# Fitting a minibinder to an EthD domain protein

The target is a bacterial EthD domain-containing protein. The site of interest combines a helical surface with a neighbouring strand, offering a binder hydrophobic side chains, polar groups and exposed backbone.

Target sequence: MYKVVGLLKRPEGVEIEDFHRWWLEEHAEKVKKWPGLVRYCINLATTDDQVYDGVAEVWFDKREQMDSAFSKPEGQRARQSATDGSREIVILLTEEHVMVDG

The starting design, a helical minibinder of 79 residues: LLRRLRRLLREYRDADRRRRRRIVREIRRLVAEISEAGISLDDLYNAVFEVFPSGKHITLAFEAMHVVKREYEAAKARQ

A model of the two together, with the target as the first chain:
Amino acid sequence: MYKVVGLLKRPEGVEIEDFHRWWLEEHAEKVKKWPGLVRYCINLATTDDQVYDGVAEVWFDKREQMDSAFSKPEGQRARQSATDGSREIVILLTEEHVMVDG
Amino acid sequence: LLRRLRRLLREYRDADRRRRRRIVREIRRLVAEISEAGISLDDLYNAVFEVFPSGKHITLAFEAMHVVKREYEAAKARQ
């Protein structure tokens, strides 16, 4: 499968709990609407002293669905939302290899 | 103004780190002019989407969006 991996850093002056609440309750609603997504997980950093404050994962069956996700209207709305709610975003477009399937 | 913004964004996309810092200063000046001309922030975001339509360079696209948003809002506050 193919996976969009997004690492987000909270804005200056924003407490990590408030950032995580925004991510789960507001931003996630935009990403849930992405056409063709198979699975969506948000991984919250368990402490506030890490390099990033969390990691989002969005799975697709086909590479082209992953590669075009950000260009579709739903992807553009998520780009605006992420820009408004974060200081920094790193995106990896990946091919997933399951090493243990448990 | 939007045509010139698209050109700067393409240069930004294709530049190395040193050149990107210079191009960002030009983008900021142009975004301030665009804001003063009454062009919407949505039109600026659409320009970024056009230059970065696929997932390639998407992290740079987010960097550009943060630059555009921050400068546009600062220019609006000065009006």

All structures and binding effects described here are model predictions, and none is an experimental finding.

At the start, the binder's fourth helix lays Ile58 and Phe62 against target Phe70, Arg79 and Ile91, while binder Met65, His66 and Lys69 gather around target Thr83. The third helix and the loop after it meet the target's helical surface. Each trial makes a replacement in the best design so far, called the incumbent.

## The fourth helix along the target's strand and helix end

Trial 1 is T59I. Binder Thr59 hydrogen-bonds to the backbone of target Ile91. Set against the incumbent, the variant's predicted affinity comes out far behind. No reliable bound arrangement emerges, so the new contacts are unknown. Isoleucine lacks threonine's hydroxyl, which suggests that this stretch of backbone needs a polar partner.

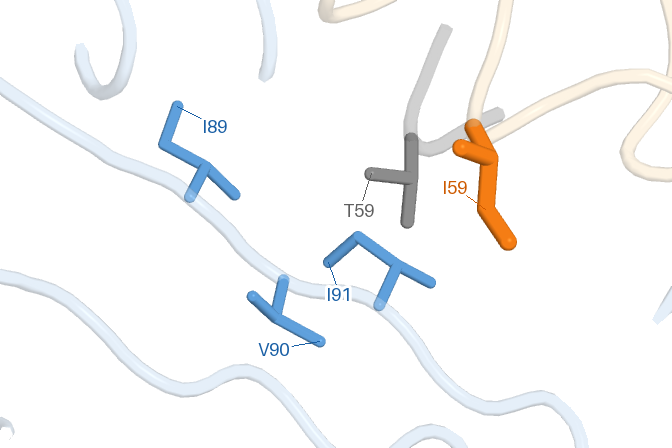
T59I beside target Ile89, Val90 and Ile91, with the old side chain gray, the new one orange and target residues blue. Throughout, dashed lines are the polar contacts of just the one model drawn; only those that persist from model to model count as bonds in the text.

Trial 2, E73R, reverses the charge of binder Glu73, which has no steady contact with the target. Predicted affinity sinks below the incumbent's. Arg73 forms a salt bridge with target Asp84, but contacts shift elsewhere: binder Lys69 gains hydrogen bonds, while Thr59 and His66 lose theirs to the backbone of target Ile91 and Thr83, respectively. Those losses may outweigh the gains.

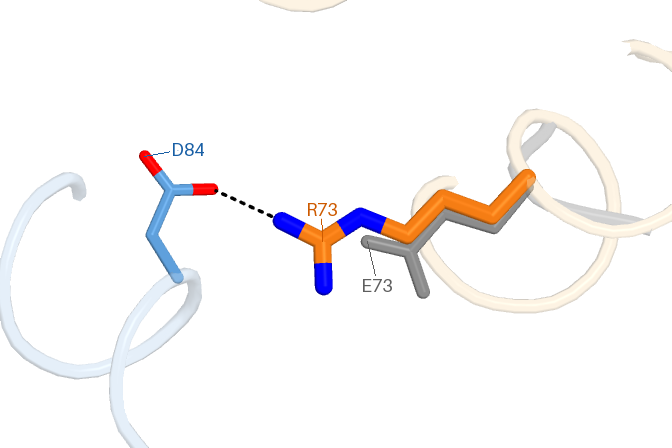
E73R and target Asp84, with the old binder laid onto the new pose.

Trial 3 makes K69R, where binder Lys69 rests against target Thr83 and Asp84. The computed binding outlook is negative. Arg69 hydrogen-bonds to the backbone of target Thr83 and Ser86, yet binder Thr59 and His66 lose the same bonds as in the previous trial. A new attachment at this end of the helix seems to unsettle the other.

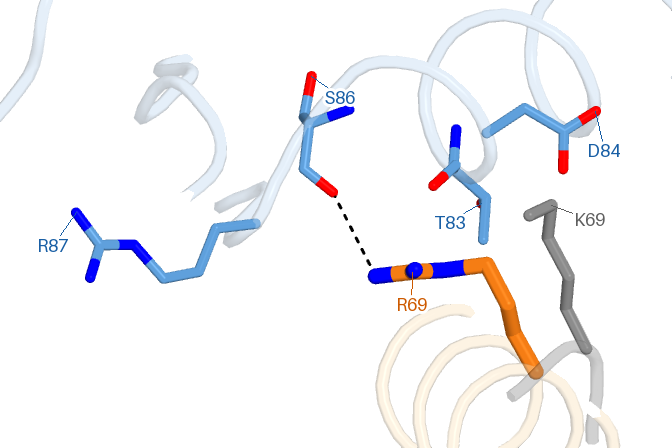
K69R with target Thr83, Asp84, Ser86 and Arg87.

## The third helix and its adjoining loop

Trial 4, Y45F, removes the hydroxyl from binder Tyr45, which lies against target Gln80. The resulting binder is predicted to be comparable to the incumbent, which stays. Phe45 keeps the Gln80 contact, so the ring alone appears sufficient in this setting.

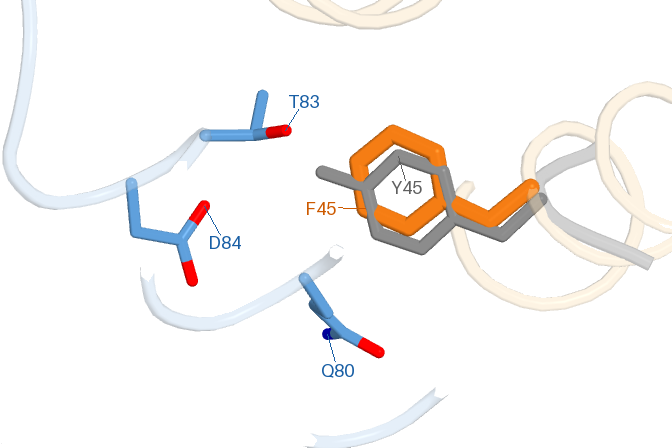
Y45F with target Gln80, Thr83 and Asp84.

Trial 5, F52Y, adds a hydroxyl to binder Phe52, a loop residue whose backbone hydrogen-bonds to target Arg79. In the model, this seems to diminish affinity. Tyr52 has no lasting target contact, and the bonds from binder Pro53 to target Ser71 and binder Thr59 to target Ile91 disappear. Accommodating the hydroxyl may displace the loop.

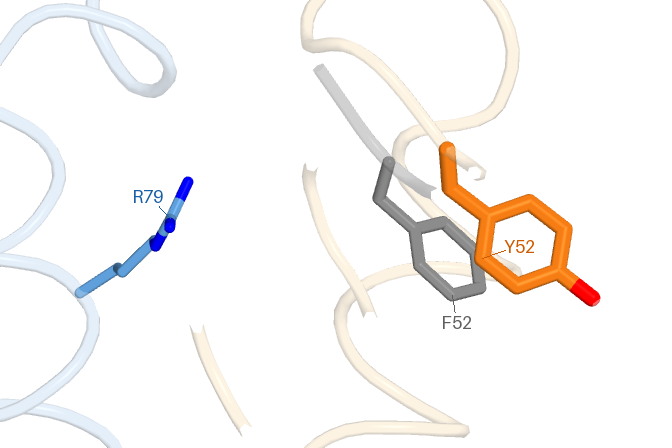
F52Y with target Arg79.

## The contact face of the fourth helix

Trial 6 is T59N, at the binder threonine that hydrogen-bonds to the backbone of target Ile91. The replacement is predicted to help binding. Asn59 keeps that bond and also nestles against Ile91, while binder His66 gains a hydrogen bond to target Ser86. Unlike isoleucine, an amide can pair with backbone groups, and its reach may suit the gap better than threonine's. T59N is carried forward.

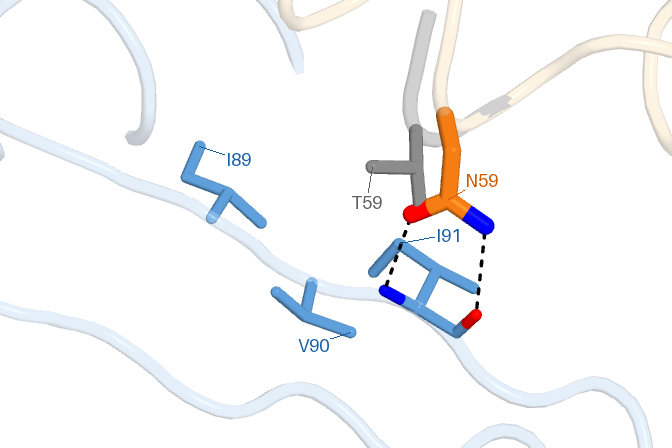
T59N with target Ile89, Val90 and Ile91.

Trial 7 applies K69R to the new incumbent, where binder Lys69 touches target Thr83 and Asp84 and bonds to the latter's backbone. Predicted affinity comes out about even, and lysine stays. Arg69 forms a salt bridge with Asp84 and bonds to the Thr83 backbone. This time binder position 59 keeps its hold on the strand, which may explain why the earlier penalty is absent.

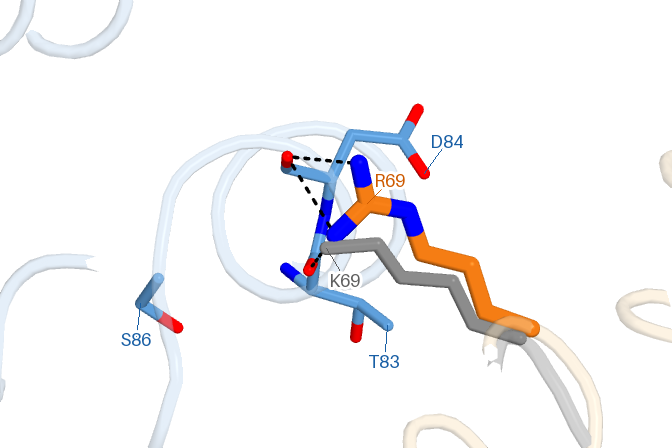
K69R with target Thr83, Asp84 and Ser86.

Trial 8 is F62Y. Binder Phe62 sits among target Phe70, Arg79, Ile89 and Ile91. Modelled affinity probably stays level, so the incumbent is kept. Tyr62 loses touch with Phe70 but retains the other partners, suggesting that the ring still does most of its job.

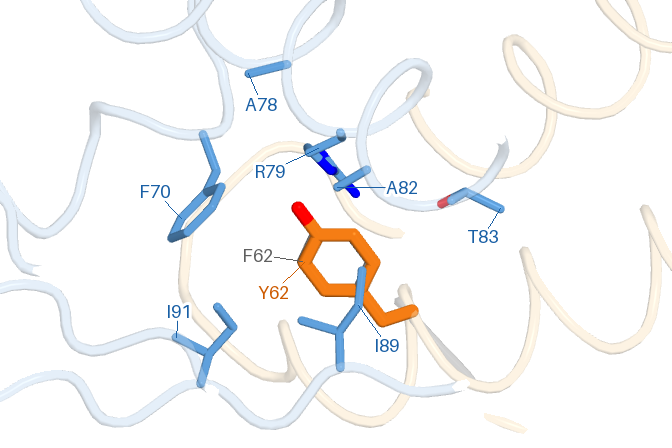
F62Y amid target Phe70, Ala78, Arg79, Ala82, Thr83, Ile89 and Ile91.

Trial 9, M65L, changes binder Met65, which lies across target Arg79 and Thr83. The predicted outlook for binding is negative. Leu65 touches only Thr83. Leucine is also hydrophobic, but its shorter, branched side chain probably cannot span the same surface.

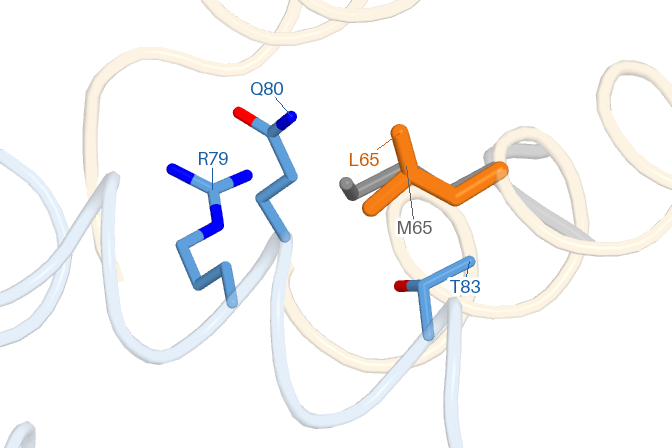
M65L with target Arg79, Gln80 and Thr83.

## Around target Arg79, Gln80 and Asp84

Trial 10, D42E, lengthens binder Asp42, a third-helix residue that hydrogen-bonds to target Gln80. This binder is predicted to be stronger than the incumbent. Glu42 only grazes Gln80, so the contacts do not explain the gain, though glutamate's greater preference for helices could contribute. The incumbent becomes D42E+T59N.

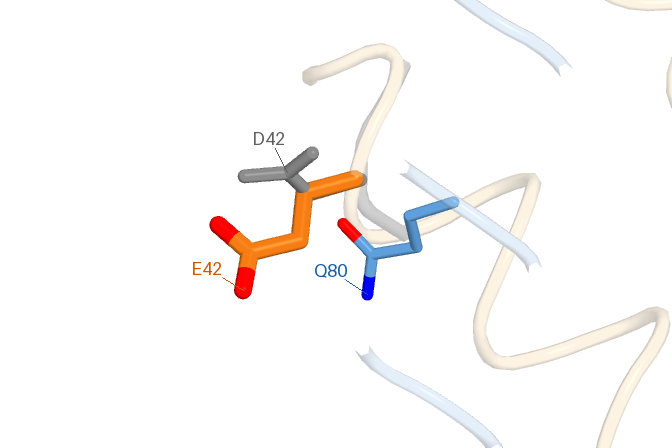
D42E with target Gln80.

Trial 11 makes A61S in the fourth helix, where binder Ala61 just brushes target Arg79. The replacement seems to enhance computed affinity. Ser61 makes similarly faint contact, and no new interaction accounts for the result. The incumbent is now D42E+T59N+A61S.

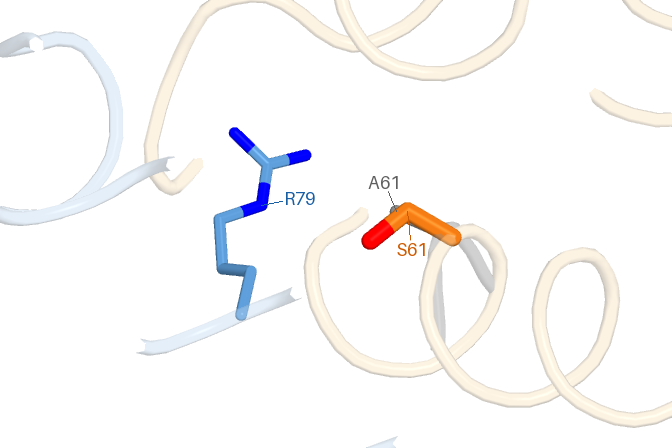
A61S with target Arg79.

Trial 12 tests E73R in this background, with binder Glu73 still lacking a steady target partner. The change is predicted to matter little for binding and is not kept. The salt bridge to target Asp84 returns, but binder Lys69 no longer rests on that residue and binder His66 loses its bond to the target Thr83 backbone. Gains and losses plausibly cancel now that the strand contact at binder position 59 survives.

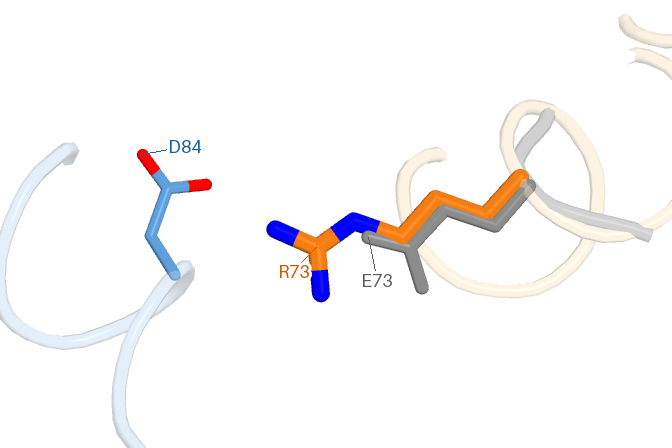
E73R with target Asp84.

Trial 13, M65Q, puts an amide in place of the binder methionine that spans target Arg79 and Thr83. Its predicted affinity comes out behind the incumbent's. Gln65 hydrogen-bonds to Thr83 and to the Arg79 backbone but, like leucine, gives up the close packing with Arg79. That nonpolar contact appears more valuable than the added bonds, which must also repay the cost of stripping water from the amide.

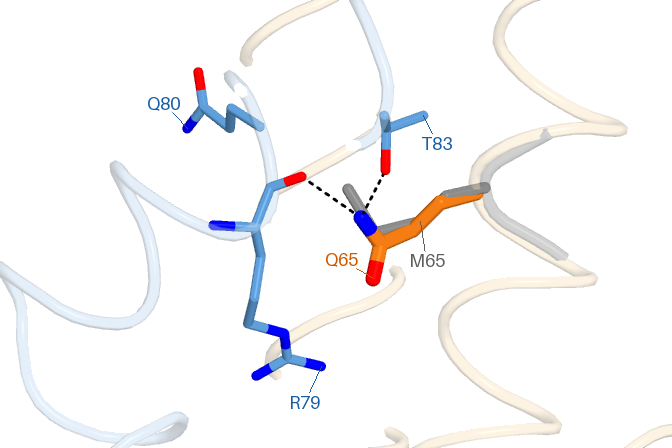
M65Q with target Arg79, Gln80 and Thr83.

## Behind the interface

Trial 14, V24A, trims binder Val24, a second-helix residue with no steady target contact. Computed affinity probably remains level, and valine stays. Ala24 is likewise away from the target, which fits the neutral result, although binder Phe49 loses contact with target Gln80.

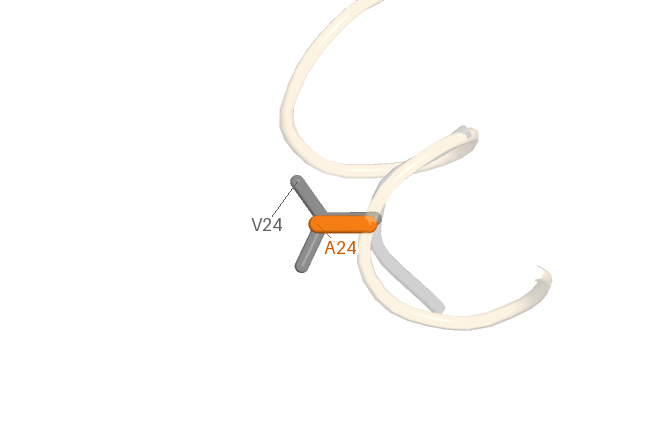
V24A, with no target residue close enough to be drawn.

## The patch around target Phe70 and its rim

Trial 15 is I58Y. Binder Ile58 fits against target Phe70, Arg79 and Ile91. The modelled binding outlook is strongly negative. Tyr58 keeps Phe70 and Ile91, reaches target Leu93 and bonds to the backbone of target Asp67, but leaves Arg79. A long, flat ring probably suits this space less well than compact isoleucine, despite its new partners.

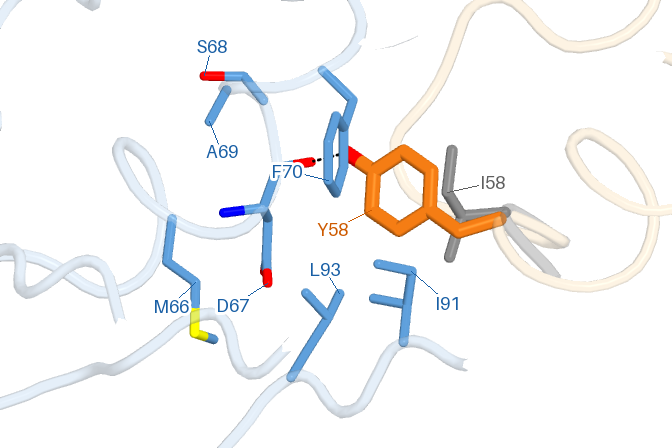
I58Y with target Met66, Asp67, Ser68, Ala69, Phe70, Ile91 and Leu93.

Trial 16, P53N, alters binder Pro53, a loop residue that skims target Phe70, Ser71 and Arg79. The variant is predicted to bind comparably to the incumbent and is not adopted. Asn53 retains only a light touch on Ser71. With such marginal contacts, there may be little to lose here.

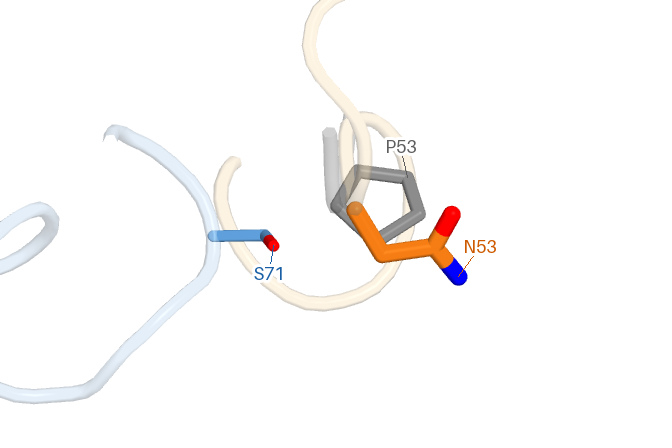
P53N with target Ser71.

Trial 17, F62N, replaces the binder ring that lies among target Phe70, Arg79, Ile89 and Ile91. It seems to diminish predicted affinity sharply. Asn62 hydrogen-bonds to Arg79 and still meets Ile89, but loses Phe70 and Ile91. Binder Phe52 and Met65 also lose their hold on Arg79. Since tyrosine is tolerated, the likely need is for a large ring that fills the patch and helps position the target's arginine.

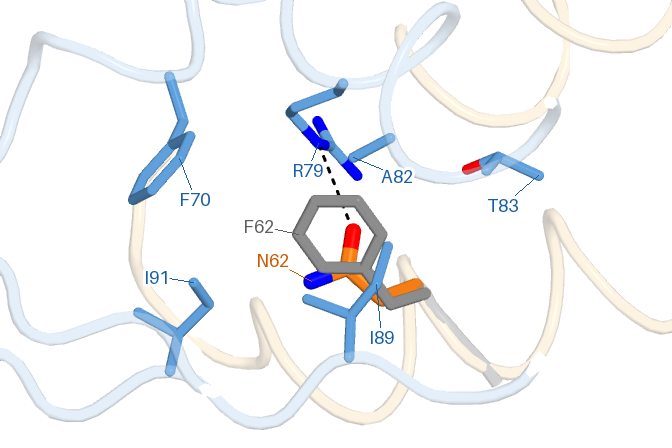
F62N with target Phe70, Arg79, Ala82, Thr83, Ile89 and Ile91.

Trial 18 makes F49V in the third helix, where binder Phe49 covers target Gln76, Arg79 and Gln80. The replacement is predicted to hurt binding. Val49 reaches only Gln76. Binder Asn46 and Met65 pick up contacts with Gln80, but apparently cannot make up for the ring's broad coverage.

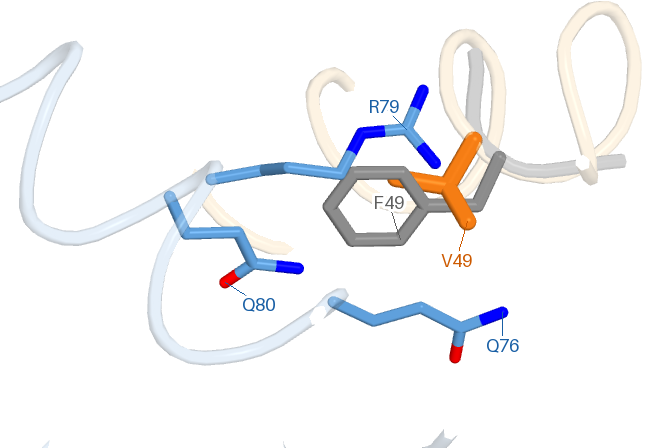
F49V with target Gln76, Arg79 and Gln80.

Trial 19 is F52N, at the binder loop residue whose backbone bonds to target Arg79. Against the incumbent, predicted affinity comes out far behind. Asn52 keeps that bond, and binder Pro53 gains a backbone bond to target Ser71, so the contacts leave the drop unexplained. Taken with F52Y, it hints that a wholly nonpolar ring supports the binder's own structure here.

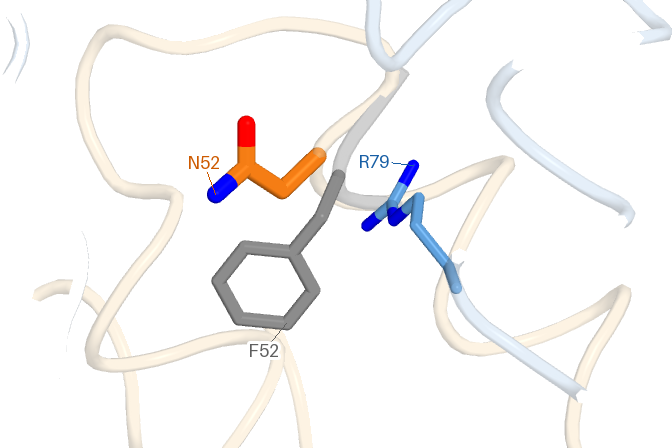
F52N with target Arg79.

## The interface as a whole

The best design is D42E+T59N+A61S, predicted to bind far better than the starting design.

Its sequence: LLRRLRRLLREYRDADRRRRRRIVREIRRLVAEISEAGISLEDLYNAVFEVFPSGKHINLSFEAMHVVKREYEAAKARQ

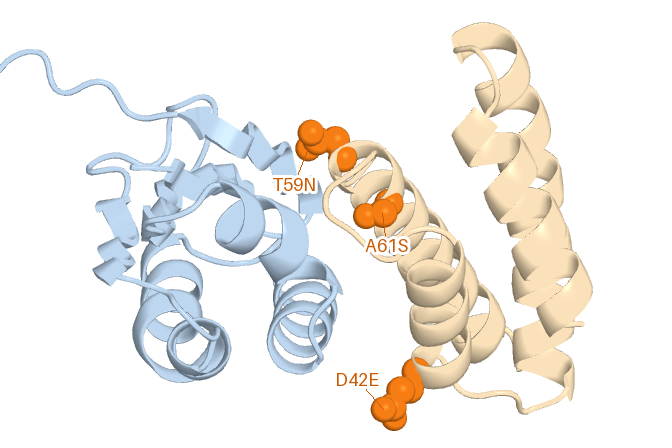
The final complex, with the target pale blue, the binder pale orange and the side chains changed by D42E+T59N+A61S as orange spheres.

The predictions favor a closely fitted hydrophobic centre over target Phe70, Arg79, Ile89 and Ile91, with compact isoleucine at binder position 58 and an aromatic ring at 62. Binder Phe49 and the long, flexible Met65 complete the cover around Arg79, whose hydrocarbon stem and flat head offer packing surface despite its charge. In the binder's loop, phenylalanine is preferred at 52, even though its contact with the target runs through the backbone.

Around that centre, the predictions favor polar side chains that meet the target's backbone, most clearly binder Asn59 at target Ile91. Binder His66, never varied, bonds to target Thr83 and Ser86, while binder Tyr45 and Lys69 engage target Thr83 and Asp84. Binder Glu42 and Ser61 are also favored, for reasons their contacts do not reveal.

The changes to avoid in the binder, on these predictions, are isoleucine at 59, tyrosine at 58, small side chains at 49 or 62, added polarity at 52, and shorter or more polar substitutes at 65. Arginine at 69 or 73 brings no predicted gain, even when it pairs with target Asp84. Against this target, a new hydrogen bond or salt bridge is expected to be worth little if it costs the packing and backbone contacts already in place.